How does a binder hold on to a surface that mixes charged groups with aromatic rings? This site on a DUF2262 domain-containing protein from Brachyspira presents acidic side chains, tyrosines, leucines and a little positive charge. Covering rings and leucines shields them from water, but burying a charge is costly unless it finds a partner.

The target sequence is: MKDKDIMDIEVYQIKSNKWQIIKEEKNIILKLLAYKLSSWADDTYLKVIINKETKLKNIIIEWNCADLVFETHKTFFKFDNELPDNLDCKASEDKKSSIIIDADYVYYNLLDYNLLIARSSLEKSKTTRIFDISKFREVVKNIN

The starting design, a helical minibinder of 90 residues, is: MSEDNEKVKRKLYRLLKRLERYFKRKGQHREVKEVERILRKLVSSDDGTPEFLEEIIREISAVIRRNPPARKKYGKKFERVVHKFEKDRR

Here is the predicted structure of the unmutated complex.
Amino acid sequence: MKDKDIMDIEVYQIKSNKWQIIKEEKNIILKLLAYKLSSWADDTYLKVIINKETKLKNIIIEWNCADLVFETHKTFFKFDNELPDNLDCKASEDKKSSIIIDADYVYYNLLDYNLLIARSSLEKSKTTRIFDISKFREVVKNIN
Amino acid sequence: MSEDNEKVKRKLYRLLKRLERYFKRKGQHREVKEVERILRKLVSSDDGTPEFLEEIIREISAVIRRNPPARKKYGKKFERVVHKFEKDRR
């Protein structure tokens, strides 16, 4: 991922840092919309699912656009100006989502950084999405 | 546990996970097992005292010093975490 991708942030028309909080009986779901080039672009979400009893975490990127090419794949994660990671993921059954294998690692990064750039190989192209994660720590503190 | 110590603990966790992946890619299975042992110690404890964190830091330092390529790649980040930890205690 190059500095050009960060510098291109101004081309996005829809930018949100507001986490949707969905409280269910057994889980809390935290859901964040990625930056969109326009109102017609696909809605990509970062989802953090926390089991209330076990505290186990599932972290999912719902690309919601073209299909993921491979069931087992790596997703590029870059938090702020830190060294990037290529993290192991599994595709969802509908091939629209990447399910992160090491959820705790990503969760701990979400607590300490402001911007996430995620990229994976979807049909015919690599797809990049940008998330303003700056409010995650505040949200997590307030749901307890 | 103080907020500064929580952040140091998270930084140590992230560094250990990066080292684990690094040693796995290099096929250095002995180092993988040692890093996993340190990770289990860090994760299984609610302990966030400076004394506990200092012990974890010493164990990571030993791993890095025994592996020059890992020291080249991660040494500066590790030193920054240690320096922050020590400054916060004074």

Every structure and outcome here is a model's prediction, not an experimental finding. Mutations are always in the binder, and each round builds on and is compared with the working design, the best so far. Initially, binder helix 1 makes most of the contacts, with some help from helix 4.

## Round 1: Tyr13Phe and Lys77Asn

Binder Tyr13, in helix 1, rests against target Tyr105 and Tyr108, while Lys77, in helix 4, forms a salt bridge with target Glu82. Combining Tyr13Phe with Lys77Asn likely disfavors complex formation. The variant cannot be placed reliably on the target, so we cannot tell whether the missing hydroxyl or the missing charge matters. Neither mutation is kept.

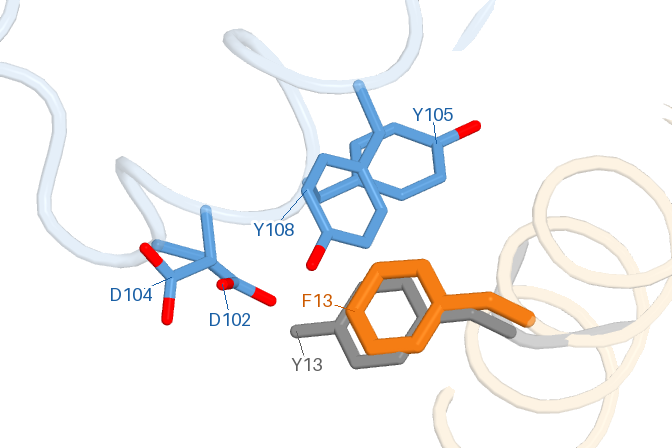
Tyr13Phe, with the old side chain gray, the new one orange, and target Asp102, Asp104, Tyr105 and Tyr108 blue. Only one of the repeated predictions is pictured each time, with dashes for its possible hydrogen bonds; some don't hold up in repeat predictions, and the text doesn't count them.

## Round 2: Arg21Met and Lys77Arg

Arg21, in helix 1, pairs with target Asp85, touches Leu87 and Tyr105, and hydrogen bonds to that tyrosine. Binder Lys77 pairs with target Glu82. The predicted verdict on Arg21Met with Lys77Arg is reduced binding, and both are dropped. No dependable bound structure emerges. Methionine cannot form a salt bridge, a plausible cost, though either mutation could be responsible.

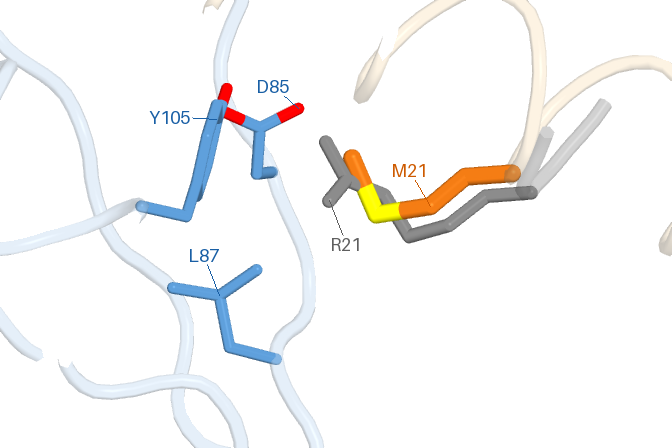
Arg21Met beside target Asp85, Leu87 and Tyr105.

## Round 3: Glu3Lys and Tyr13Arg

Early in helix 1, Glu3 forms salt bridges with target Arg137 and Lys141, while binder Tyr13 meets the target's tyrosines. In this model, Glu3Lys with Tyr13Arg appears to leave the binder worse at binding the target. The geometry is uncertain, but charge repulsion and lost ring packing are both candidate causes. The working design stands.

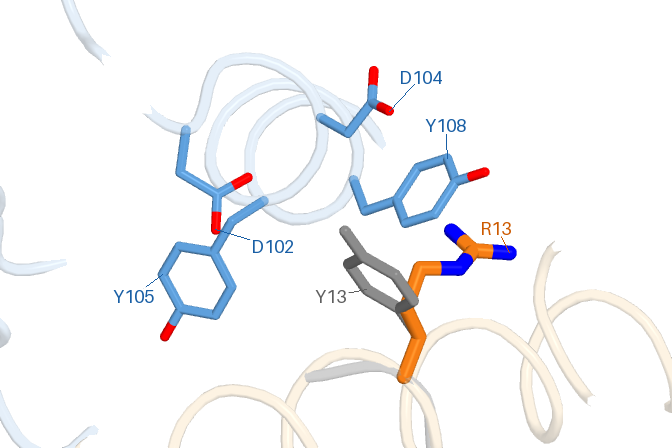
Tyr13Arg superimposed on the earlier design's pose, with target Asp102, Asp104, Tyr105 and Tyr108.

## Round 4: Arg18Lys

Arg18, in helix 1, touches target Leu83, hydrogen bonds to its backbone and to Tyr105, and pairs with Asp85. Binding is computed for Arg18Lys, which neither helps nor hurts. Lysine preserves the backbone bond and the salt bridge, suggesting that arginine's other contacts are dispensable. The working design is unchanged.

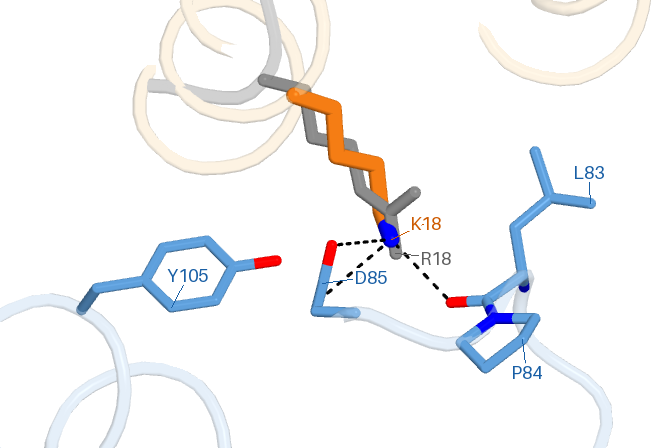
Arg18Lys with target Leu83, Pro84, Asp85 and Tyr105.

## Round 5: Arg66Ala

Arg66, in helix 3, has no lasting contact with the target. Arg66Ala likely leaves complex formation unaffected and is not kept. Alanine finds no partner either, as we would expect outside the interface.

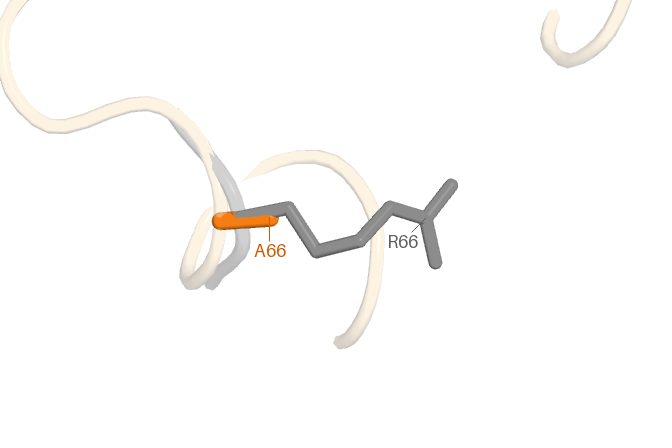
Arg66Ala, with no target residue near enough to draw.

## Round 6: Arg18Phe and Arg21Lys

Binder Arg18 and Arg21 both pair with target Asp85 and hydrogen bond to Tyr105. For Arg18Phe with Arg21Lys, the modelled verdict is reduced binding, so both are discarded. There is no trustworthy complex to inspect. Phenylalanine cannot supply those polar bonds and lysine has a shorter reach than arginine, so either may contribute.

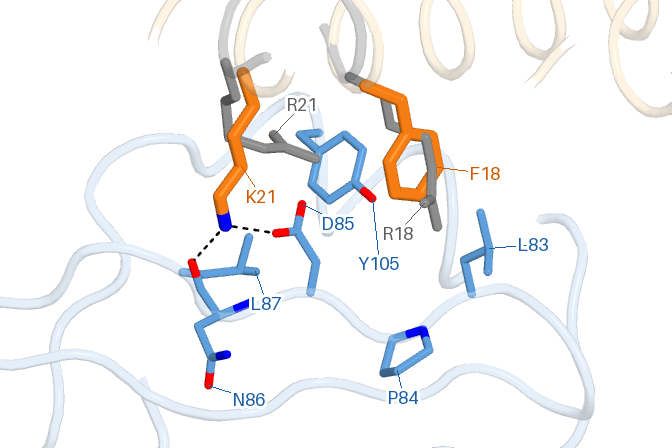
Arg18Phe and Arg21Lys near target Leu83, Asp85, Leu87 and Tyr105.

## Round 7: Lys9Tyr and Arg18Lys

Lys9, in helix 1, has no regular target partner, whereas Arg18 engages target Leu83, Asp85 and Tyr105. In this model, Lys9Tyr with Arg18Lys appears to make the binder far better at binding. Both enter the working design.

Tyr9 lies against target Tyr108, Lys18 holds the Leu83 backbone and Asp85, and binder Tyr13 gains a hydrogen bond to target Asp102. Since Arg18Lys alone is neutral, the gain probably comes from Tyr9 extending the aromatic contact, though the mutations may cooperate.

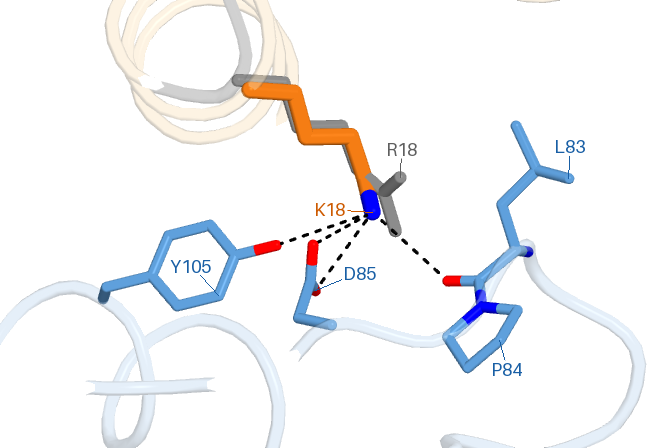
Arg18Lys alongside target Leu83, Pro84, Asp85 and Tyr105.

## Round 8: Arg10Glu and Arg80Pro

Arg10, in helix 1, lies across target Tyr108 and Leu111 and pairs with Asp112, near the like charge of Arg137. Binder Arg80, in helix 4, only grazes target Glu82. Arg10Glu with Arg80Pro likely disfavors complex formation strongly and is rejected.

The bound arrangement is unresolved. Glutamate might suit target Arg137 but would face the negative Asp112, and proline may disrupt helix 4.

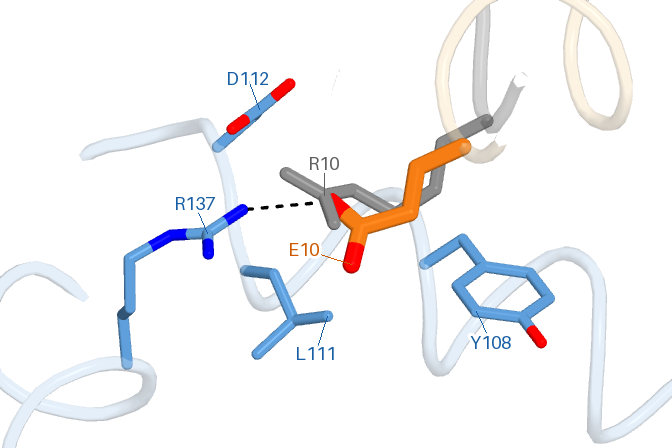
Arg10Glu among target Tyr108, Leu111, Asp112 and Arg137.

## Round 9: Arg14Val

Arg14, in helix 1, touches target Tyr105, hydrogen bonds to Asn109 and the Tyr108 backbone, and forms a salt bridge with Asp112. The computed verdict on Arg14Val is improved binding, and it joins the working design.

Valine touches only target Tyr105, but binder Lys11 now hydrogen bonds to target Tyr113, and binder Lys73 reaches target Leu83. A compact side chain may let the surrounding surfaces settle together. Many contacts do not guarantee that a residue is the best fit.

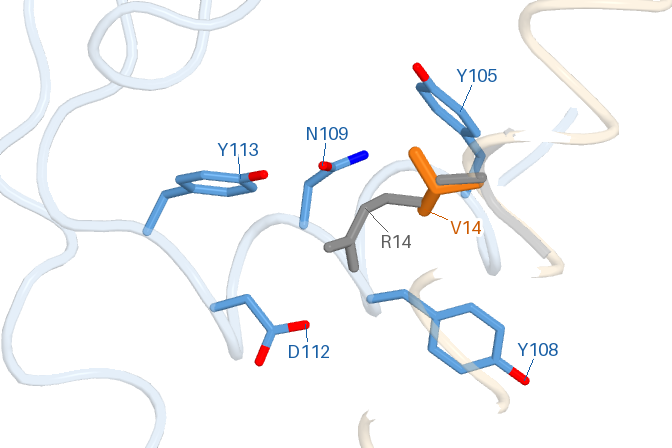
Arg14Val with target Tyr105, Tyr108, Asn109, Asp112 and Tyr113.

## Round 10: Tyr13Phe and Val32Leu

Tyr13 now hydrogen bonds to target Asp102 and nestles against Asp104, Tyr105 and Tyr108. Binder Val32, in helix 2, is off the interface. Tyr13Phe with Val32Leu is predicted to hurt binding and is dropped. Phe13 keeps the packing but loses the hydrogen bond, while Leu32 gains no partner. The hydroxyl is the likelier explanation, although Leu32 could affect the fold.

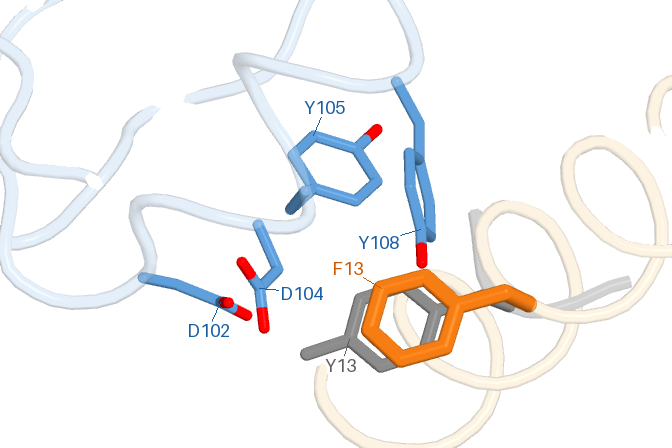
Tyr13Phe beside target Asp102, Asp104, Tyr105 and Tyr108.

## Round 11: Arg10Met and Tyr13Met

Binder Arg10 and Tyr13 both touch target Tyr108, and bond to target Asp112 and Asp102, respectively. Together, Arg10Met and Tyr13Met likely disfavor complex formation by a wide margin, and neither is retained. The model settles on no convincing placement. Methionine offers neither charge nor hydroxyl, so hydrophobic bulk may be insufficient at one or both positions.

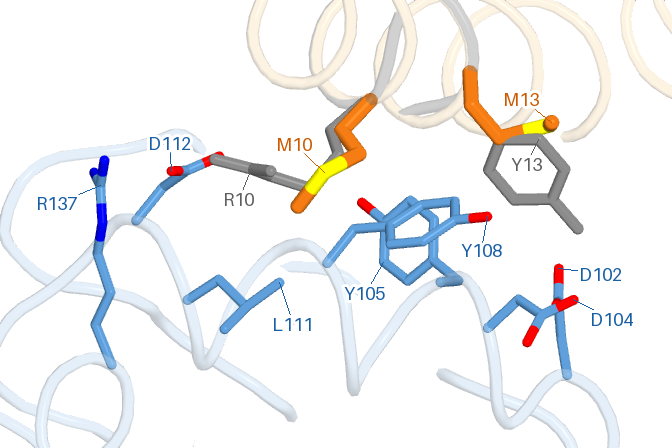
Arg10Met and Tyr13Met overlaid on the earlier design's pose, with target residues including Asp102, Tyr105, Tyr108 and Asp112.

## Round 12: Lys17Trp and Lys77His

Lys17, in helix 1, pairs with target Asp102 and leans on Tyr105, while binder Lys77 pairs with target Glu82. The predicted verdict on Lys17Trp with Lys77His is reduced binding, so the working design stays.

Trp17 spreads over target Asp85, Leu87, Asp102 and Tyr105, and His77 loses hold of the target. Binder Tyr13 loses its bond to Asp102, and binder Arg21 its bonds to Asp85 and Tyr105. The added packing apparently fails to repay these polar losses.

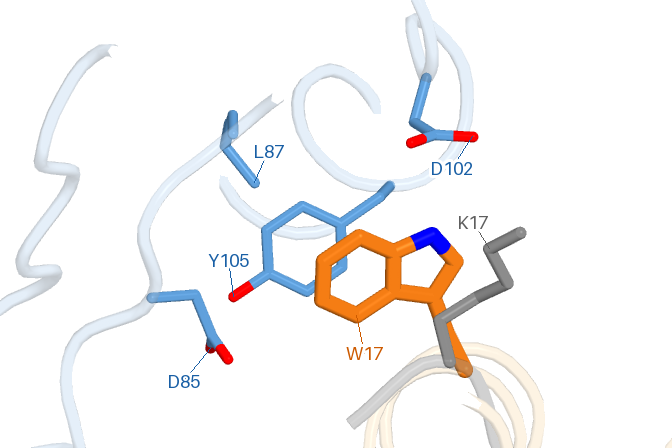
Lys17Trp with target Asp85, Leu87, Asp102 and Tyr105.

## Round 13: Arg90Gln

Arg90, in the binder's terminal loop, makes no sustained target contact. In this model, Arg90Gln appears to leave the binder no better or worse at binding. Glutamine also stays clear of the target, which probably explains the result, and is not adopted.

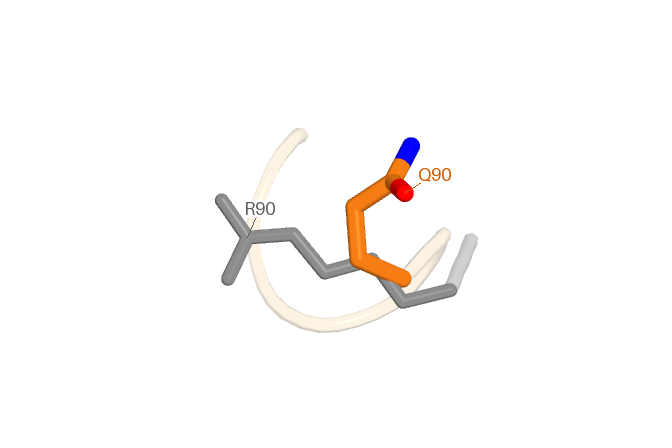
Arg90Gln, with no target residue within drawing range.

## Round 14: Val14Tyr

Binder Val14 touches only target Tyr105. Binding is modelled for Val14Tyr, which hurts it greatly, so valine stays.

Tyr14 contacts target Tyr105, Tyr108, Asn109 and Asp112, with hydrogen bonds to Asp112 and the Tyr108 backbone. However, binder Tyr9 comes off Tyr108, and binder Arg10 trades its packing against Tyr108 and Leu111 for Asp112. The large ring seems to make its contacts at its neighbors' expense.

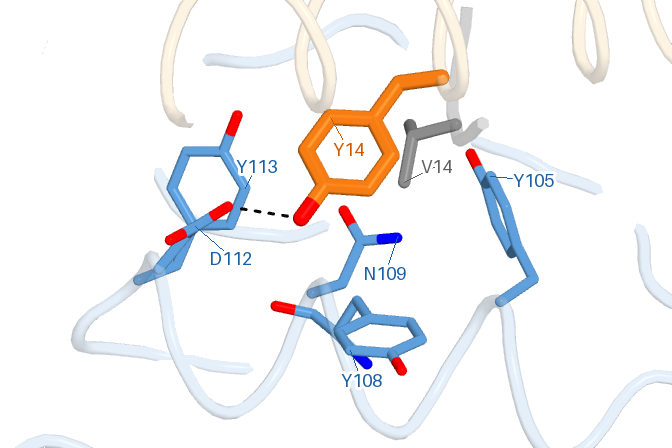
Val14Tyr among target Tyr105, Tyr108, Asn109, Asp112 and Tyr113.

## Round 15: Lys7Asp and Val14Ile

Lys7, in helix 1, sits near the positive target Arg137, and Val14 meets target Tyr105. Lys7Asp with Val14Ile likely disfavors complex formation and is set aside.

Asp7 approaches target Asp112, exchanging one like-charge neighbor for another. Ile14 extends to target Tyr108 and Asn109, while binder Lys11 switches from target Tyr113 to a salt bridge with Asp112. Repulsion, extra bulk or both could be responsible.

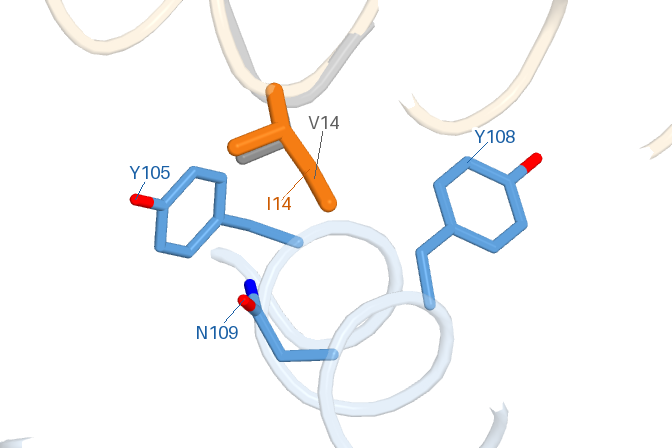
Val14Ile near target Tyr105, Tyr108 and Asn109.

## Round 16: Tyr13Phe and Lys18Leu

Tyr13 hydrogen bonds to target Asp102, and Lys18 bonds to target Asp85, Tyr105 and the Leu83 backbone. The computed verdict on Tyr13Phe with Lys18Leu is sharply reduced binding. Neither is carried forward.

Phe13 touches only target Asp104 and Tyr108, and Leu18 only target Tyr105. Binder Arg21 gains a salt bridge to target Asp102, while binder Lys73 leaves target Leu83. Removing polar bonds at both positions plausibly explains the large drop.

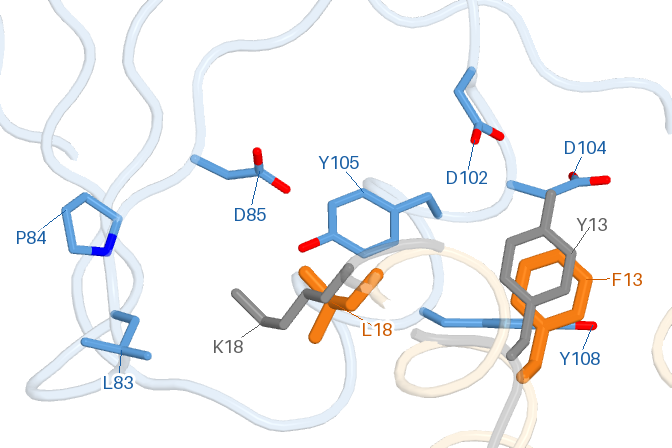
Tyr13Phe and Lys18Leu with target residues including Leu83, Asp85, Asp102, Tyr105 and Tyr108.

## Round 17: Lys11Met and Phe85Tyr

Lys11, in helix 1, touches target Asp112 and hydrogen bonds to Tyr113. Binder Phe85, in helix 4, has no consistent target contact. In this model, Lys11Met with Phe85Tyr appears to leave the binder better at binding, and both join the working design. Neither new side chain engages the target steadily, so the contacts do not explain the gain, and neither mutation can be credited alone.

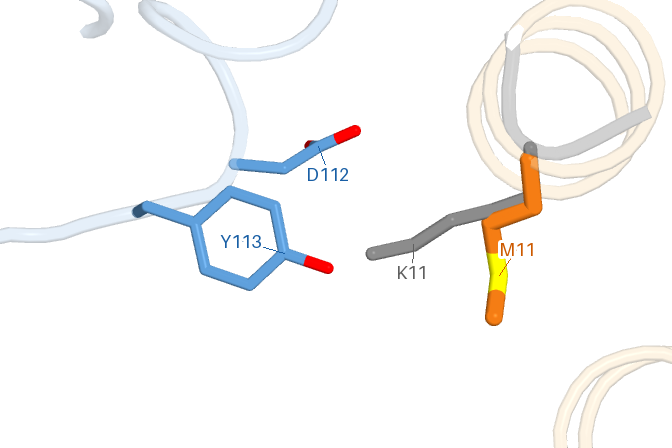
Lys11Met with target Asp112 and Tyr113.

## Round 18: Lys17Arg and Val43Thr

Lys17 pairs with target Asp102 and touches Tyr105, while binder Val43, in helix 2, lies outside the interface. Binding is computed for Lys17Arg with Val43Thr, which neither helps nor hurts, and the pair is not kept. Arg17 reproduces lysine's contacts and Thr43 adds none, suggesting that either positive residue can serve at position 17.

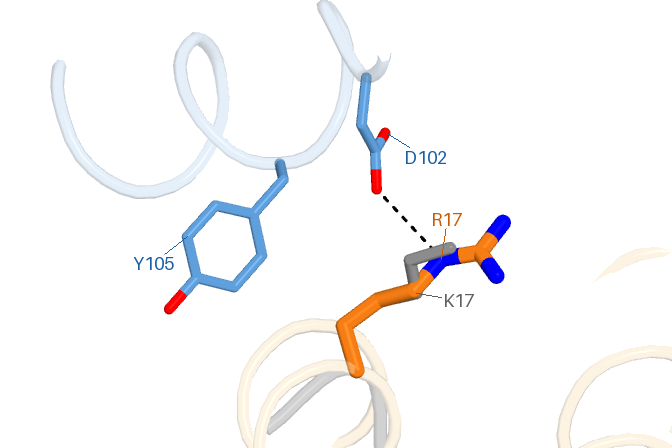
Lys17Arg beside target Asp102 and Tyr105.

## What the target wants

The best design overall carries Lys9Tyr, Lys11Met, Arg14Val, Arg18Lys and Phe85Tyr. It is predicted to bind far better than the start, with a confidently modelled interface.

Its sequence is: MSEDNEKVYRMLYVLLKKLERYFKRKGQHREVKEVERILRKLVSSDDGTPEFLEEIIREISAVIRRNPPARKKYGKKFERVVHKYEKDRR

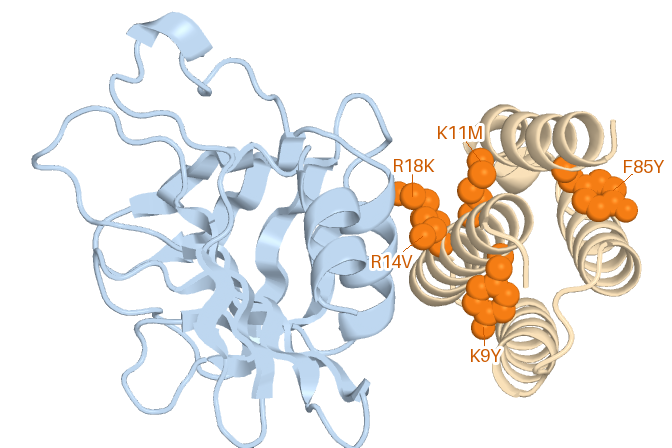
The whole final complex, with the target pale blue, the binder pale orange and side chains that differ from the start as orange spheres.

The predictions favor a helix 1 that covers target Tyr105 and Tyr108 while supplying partners for the surrounding acids. Binder positions 9 and 13 suit tyrosine, the first for ring packing and the second probably also for its hydrogen bond to target Asp102. Binder position 14 does best with compact valine, ahead of arginine or tyrosine.

The favored designs keep positive side chains at binder positions 10, facing target Asp112; 17, facing Asp102; and 18 and 21, facing Asp85. Lysine and arginine both appear acceptable at 17 and 18. At the edges, binder Glu3 pairs with target Lys141, binder Lys77 and Arg80 pair with target Glu82, and binder Lys73 and Tyr74 cover target Leu83, though none of these is tested alone. Binder Met11 and Tyr85 are favored as a pair, for reasons that remain unclear.

The predictions argue against bulk that displaces neighboring contacts at binder position 14 and possibly 17. More tentatively, because the evidence comes from paired mutations, they argue against acidic side chains near target Asp112 and against replacing the partners of the target's acids with purely hydrophobic residues.